# Side-chain choices in an antibody against YacC

The target is YacC, an uncharacterized protein from Escherichia coli O6:H1. Its modelled binding site is mostly helical and combines a hydrophobic patch with several acidic side chains.

Target sequence: YALSESEAEDMADLTAVFVFLKNDCGYQNLPNGQIRRALVFFAQQNQWDLSNYDTFDMKALGEDSYRDLSGIGIPVAKKCKALARDSLSLLAYVK

Starting antibody Fv: VH: QVQLVQSGAEVKKPGASVKVSCKAFGYASTFSIIHWVRQAPGQGLEWVGWIILVFGKTNYAQKFQGRVTMTRDTSISTAYMELSRLRSDDTAVYYCARTRFSPLGLSIWGQGTMVTVSS VL: DIQMTQSPSSVSASVGDRVTIACRASESISNDLNWYQQRPGKAPQLLIYAASRLYSGVPSRFSGSGSGTDFTLTINSLQPEDFATYYCQQSYSTPWTFGGGTKLEIK

Structure prediction before any mutation:
């Protein structure tokens, strides 16, 4: 069966993590293609069906997630360290 | 999909402390905010607080300030809630539940942990 | 703290009936209102978030409406599995607070 709204929102949160790493944490060299491959890998690890992915406003969902992540009251350097610690394994898979 | 599994039931005397665990399963599960919600027998739901697993940042309901401590171990994707100076009216089922960074609804719940405080 | 008032506290209804449950916030919470279903002995389950958005897998006979302070959960054509307790909850500001619950019983 196709991707649920909840699963699309989980994808959006992970997208926001990678965008934050790229924009705010000094990972400017992280190619958009590698981010997309990491998201596909994440979906595969959760056994999600992406056939309806284009039916979601993923840009809007990702922007909401990024805004809320950015608004958490923690110094950016601490966010960067913690987010990199918990997401880098997905990037290494798709290098 | 994130799944939440909690530690087993506890029986405590007044004045003691209890520590309940909530393990989050799934890839990237540390990107969850874990909320603690309790329910006394025959009563409604009461929010205790939250912890953001990846960051460790907490927020407690004022009623529990000074008695509750929420911690986590990101290496095992586990949140903990410790409640001290227990009273009989702390007897409740304690649930952990999850939101995303955008704190909408509590979409995933643990099975609950019964904590009984009796003399 | 934002107080959430649910009404009625209980309702008796038959399979096939339409039931409406009200929830009022003590101050505006925009659309940051969620609804949960709790069956006896089970954890609550999310039904509706953002006042009107159905959570994944929730039957379309459930609907939510409202904004600001006044919110409604509607169940069209009750099914046997819908007899449970329902809670509203605001996620606008901490502490997050729940309504007192509405117990839906079979008539």

All structures and binding effects described here are computed, and only experiments could confirm them. Antibody residues carry H: for the heavy chain or L: for the light chain, target residues have no prefix, and numbering is sequential along each chain. Each variant was compared with the incumbent, the best design up to that point.

## The hydrophobic patch and the acidic helix

H:F55D + H:R100N ranked far worse than the starting design. In CDR-H2, H:F55 had rested against L69, I72, I74, K79, A82 and L83, while H:R100 in CDR-H3 had formed salt bridges with E9 and D10. The variant could not be placed reliably on the target. A carboxylate probably suited that largely nonpolar patch poorly, although the two replacements were not tested separately.

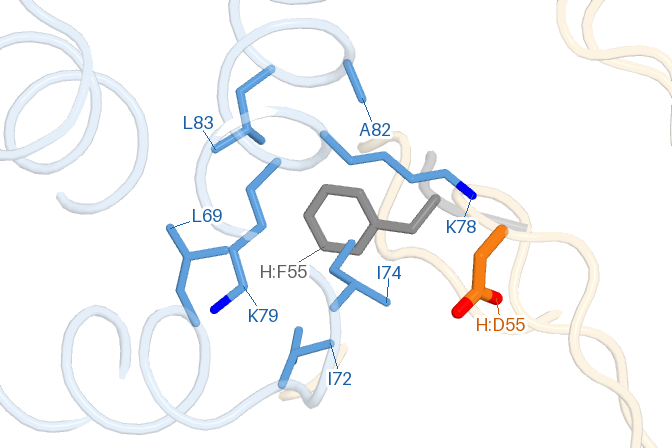
H:F55D beside L69, I72, I74 and L83, with the old side chain gray, the new one orange and target residues blue. Dashes in these pictures mark polar contacts in a single prediction; some don't hold up in repeat predictions, and the text doesn't count them.

H:G105K was predicted to be harmful. The CDR-H3 glycine had made no lasting contact, and the lysine formed a salt bridge with E9. Elsewhere, however, H:T30 lost its hydrogen bond to D86. A new ion pair may have been worth little while H:R100 already engaged the same glutamate.

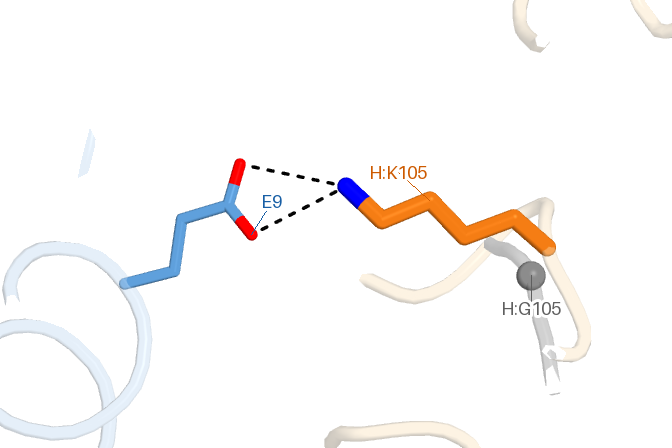
H:G105K shown with target residue E9.

H:L104R + L:Y55R ranked about level with the incumbent. Position H:104 went from grazing E9 to a salt bridge with D64, and L:55 traded contact with S6 for salt bridges to E5 and E9. Meanwhile H:R100 lost its hydrogen bonds to S6, which may have offset the added attraction.

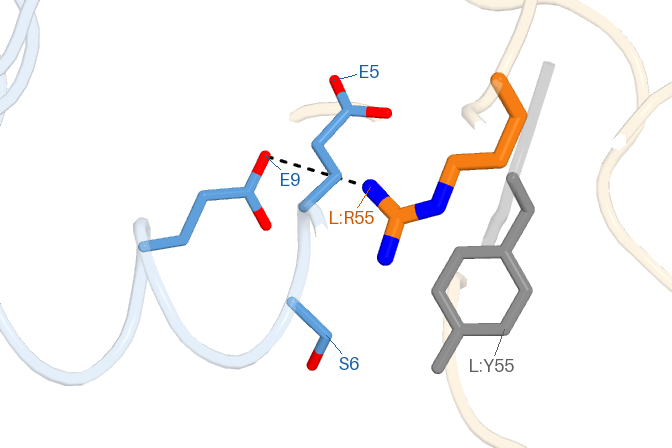
L:Y55R shown with E5, S6 and E9.

## CDR-H1 at D86

The predicted effect of H:T30H was strongly negative. Threonine had hydrogen-bonded to D86, whereas histidine only lay against it. The larger ring presumably could not put a donor where the short hydroxyl side chain had held one.

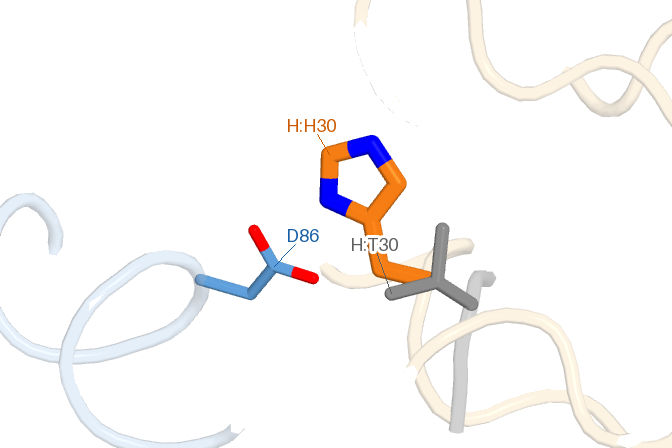
H:T30H next to D86.

## CDR-H3 and the light chain around E9

H:G105R + L:Y55R was predicted to be harmless but brought no gain. H:R105 formed a salt bridge with E9, while L:Y49 lost its hydrogen bond to that residue. L:R55 gave up the tyrosine's contact with S6 and found no stable partner, so gains and losses may have cancelled.

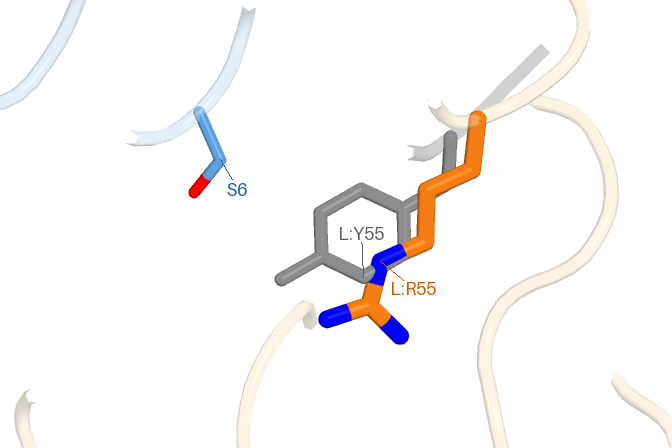
L:Y55R shown with S6.

For H:L104R + H:G105R, the predicted effect was again neutral, and the starting design remained the incumbent. H:R104 only brushed D68. H:R105 paired with E9, but the bond from L:Y49 to E9 again disappeared and H:R100 lost some contact with S6, suggesting competition along this stretch of helix.

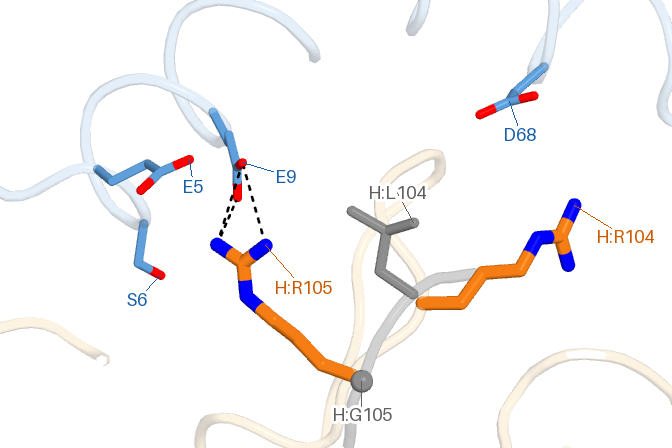
H:L104R + H:G105R shown with E5, S6, E9 and D68.

H:R100G + L:Y55R ranked better and became the incumbent. Glycine surrendered the salt bridges to E9 and D10 and scarcely reached D13, while L:R55 made only marginal contact with E5. Elsewhere, H:Y27 gained packing against D10, N46 and W48. The contacts at the replaced positions do not explain the gain. Removing a bulky arginine may have let neighbouring loops settle, but neither replacement was tested alone.

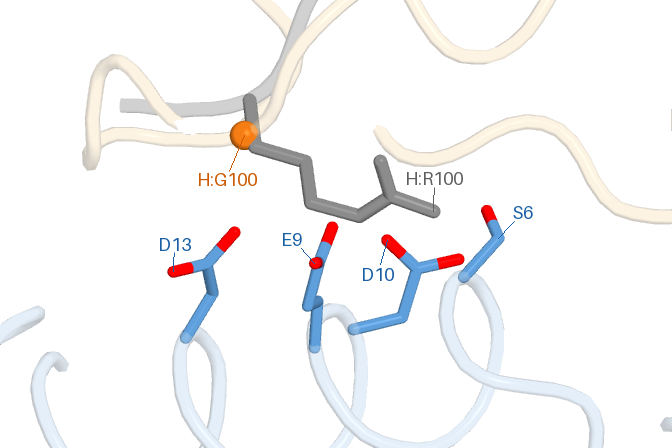
H:R100G shown with S6, E9, D10 and D13.

## The heavy-chain aromatics and their neighbours

H:F31Y left the ranking essentially unchanged. Tyrosine lay against V17, L83 and D86 just as phenylalanine had, so this CDR-H1 position appeared to accommodate a hydroxyl without profiting from it.

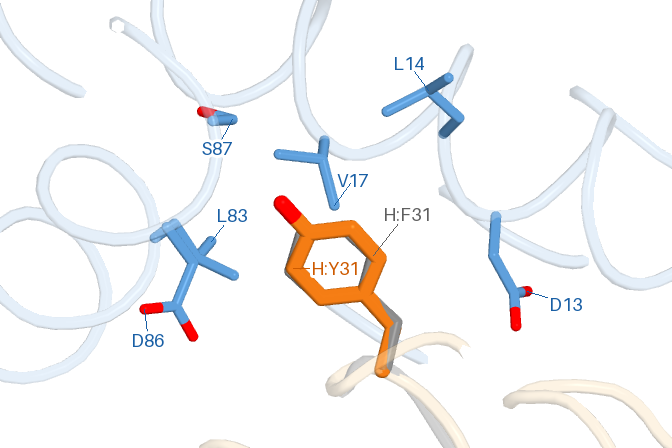
H:F31Y among L14, V17, L83 and D86.

H:F101I + H:S102Y was predicted to be harmless, though it did not displace the incumbent. Isoleucine kept the backbone hydrogen bond to D13 and the packing against D13 and L69, but touched D68 in place of V17 and I72. Tyrosine exchanged the serine's hydrogen bond to D68 for contact with L61, D64 and S65. That added surface may have made up for the lost ring.

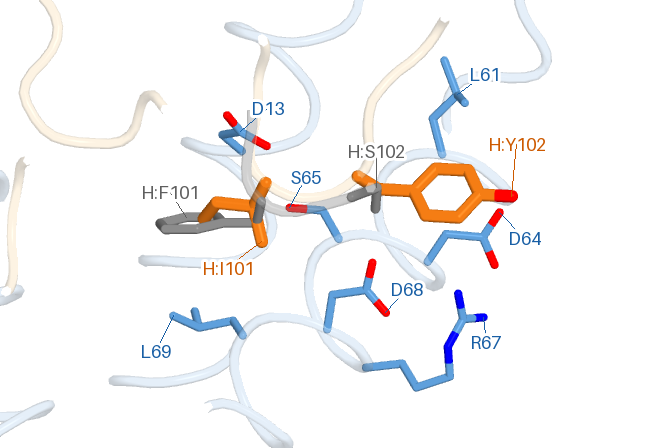
H:F101I + H:S102Y shown with D13, L61, D64, S65, D68 and L69.

H:T30I ranked worse. Isoleucine is branched like threonine and still touched D86, but it has no hydroxyl with which to bond to it. Together with the histidine result, this suggested that the hydrogen bond mattered more than filling the space.

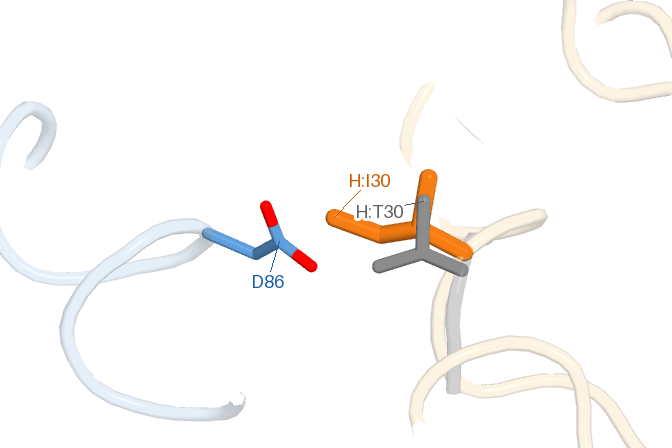
H:T30I next to D86.

H:Y27T + H:F55L had a slightly negative predicted effect. Threonine kept F42 and N46 and added a hydrogen bond to the latter, but lost D10 and W48. Leucine retained I72, I74 and K79 while losing L69, A82 and L83, and the bond between H:T30 and D86 also went. Reduced coverage by either smaller side chain could have contributed.

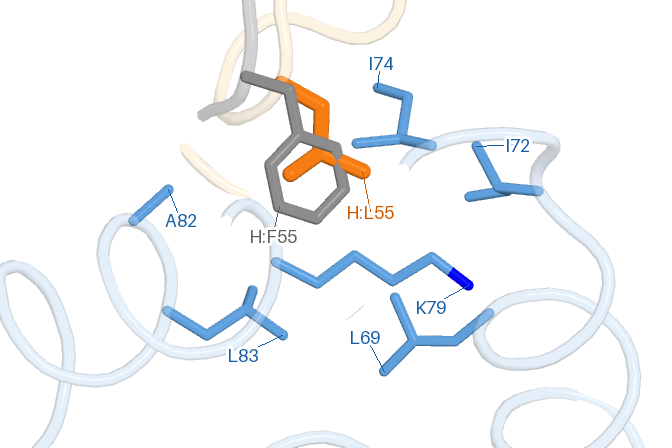
H:F55L shown with L69, I72, I74, K79, A82 and L83.

H:F55T was predicted to be very harmful. Phenylalanine had spanned the patch from L69 to L83, and with threonine no dependable arrangement of the complex emerged. This single replacement isolated the importance of the position. Since the leucine-containing variant had slipped only a little, a sizeable nonpolar side chain seemed to be the requirement.

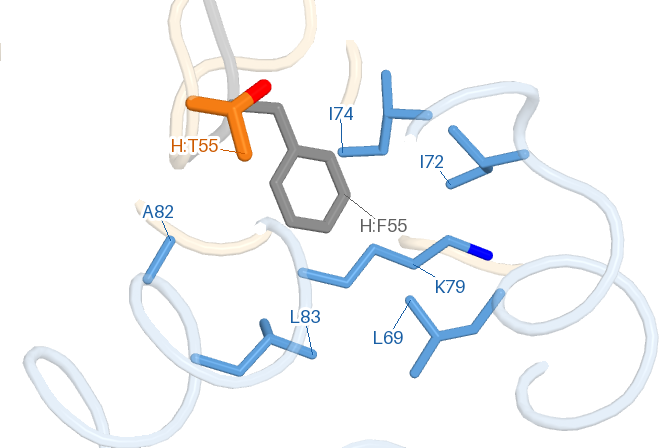
H:F55T shown with L69, I72, I74 and L83.

## The glutamates E5 and E9

L:Y49R ranked slightly better and was carried forward. This framework tyrosine had touched and hydrogen-bonded to E5, whereas arginine formed a salt bridge with E9. Positive charge suits this acidic helix, and the gain was perhaps small because one polar interaction replaced another.

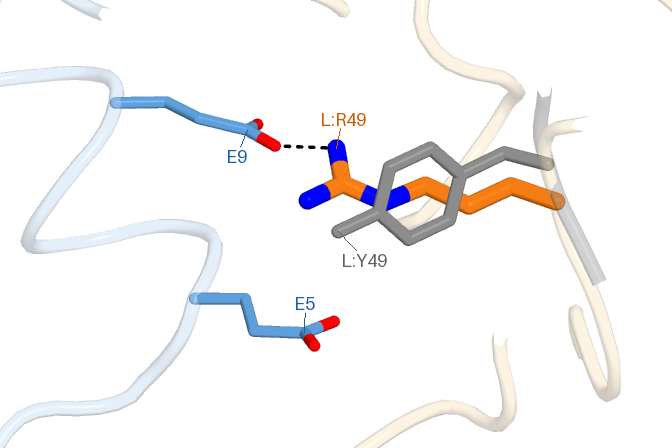
L:Y49R shown with E5 and E9.

H:G105R was predicted to be helpful and joined the incumbent. Where glycine had lacked a steady partner, arginine paired with E9, and L:R49 switched to E5, giving each glutamate its own arginine. The same replacement had appeared in two neutral variants, and lysine here had ranked worse, but all of those retained H:R100 and L:Y49. The value of this charge therefore probably depended on its neighbours.

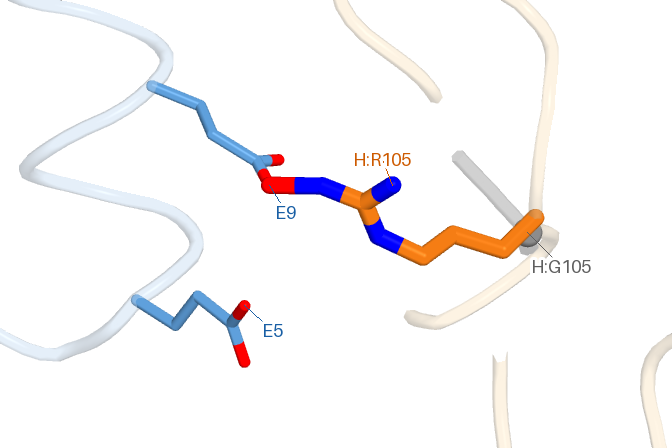
H:G105R shown with E5 and E9.

## The rings beside V17

With H:F101N, the design ranked far worse. Phenylalanine had lain against D13, V17 and L69, and the asparagine variant yielded no trustworthy model of the complex. Isoleucine had been tolerated alongside H:S102Y, so the loss of nonpolar bulk was a likelier cause than the loss of aromaticity.

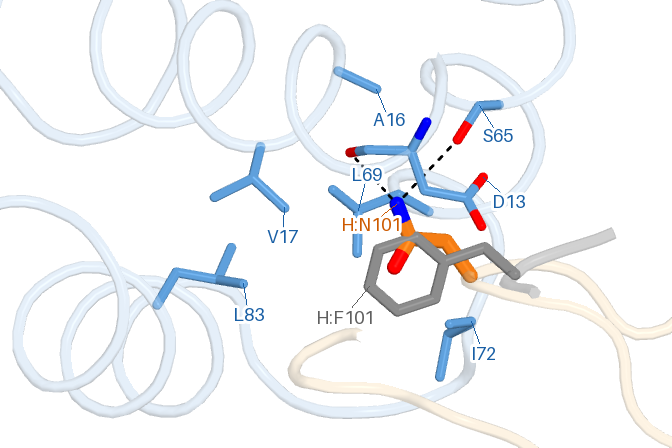
H:F101N among D13, V17, L69 and I72.

The predicted effect of H:F31H + H:R105P was negative. Histidine kept V17 and hydrogen-bonded to S87, but lost the packing against L14, L83 and D86. Proline removed the salt bridge to E9 and made no lasting contact of its own. Either loss, or both, could account for the decline.

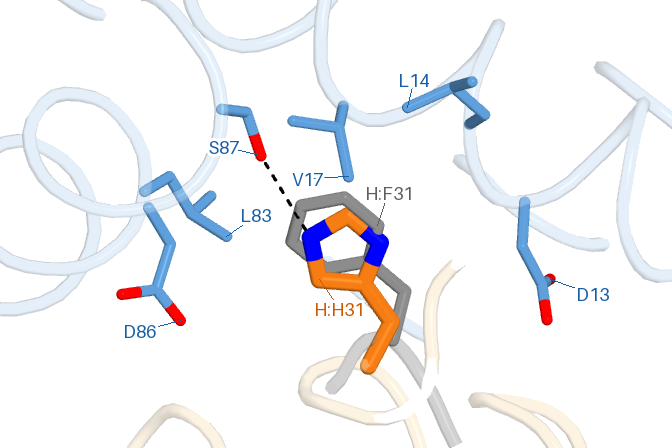
H:F31H shown with L14, V17, L83, D86 and S87.

## The interface as a whole

The best design carried H:R100G + H:G105R + L:Y49R + L:Y55R. It ranked far better than the start, and its interface was predicted with confidence.

Final sequence: VH: QVQLVQSGAEVKKPGASVKVSCKAFGYASTFSIIHWVRQAPGQGLEWVGWIILVFGKTNYAQKFQGRVTMTRDTSISTAYMELSRLRSDDTAVYYCARTGFSPLRLSIWGQGTMVTVSS VL: DIQMTQSPSSVSASVGDRVTIACRASESISNDLNWYQQRPGKAPQLLIRAASRLRSGVPSRFSGSGSGTDFTLTINSLQPEDFATYYCQQSYSTPWTFGGGTKLEIK

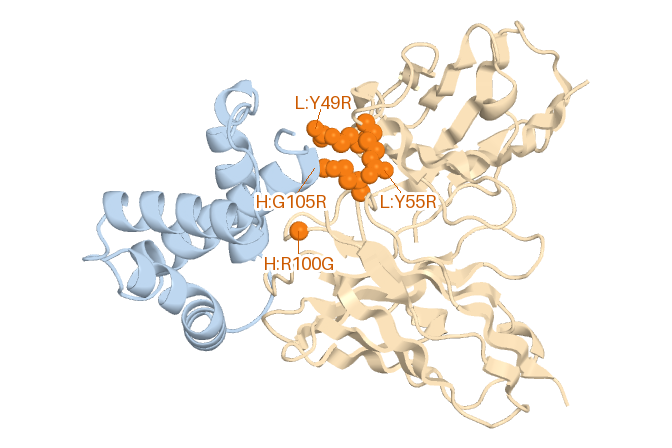
The final complex, with the target pale blue, the antibody pale orange and side chains that differ from the start as orange spheres.

The predictions favored a nonpolar core built from the heavy chain: phenylalanine at H:55 across L69, I72, I74 and L83, phenylalanine or tyrosine at H:31 against V17 and L83, and a hydrophobic side chain at H:101 beside L69. Around that core, they favored threonine at H:30 to bond with D86, and arginines at L:49 and H:105 to pair with E5 and E9, in a design that also had glycine at H:100 and arginine at L:55.

They disfavored small polar side chains at H:55 and H:101, and replacements at H:30 that gave up the hydrogen bond. Adding positive charge while H:R100 still occupied the acidic helix brought no predicted benefit, even when new salt bridges formed.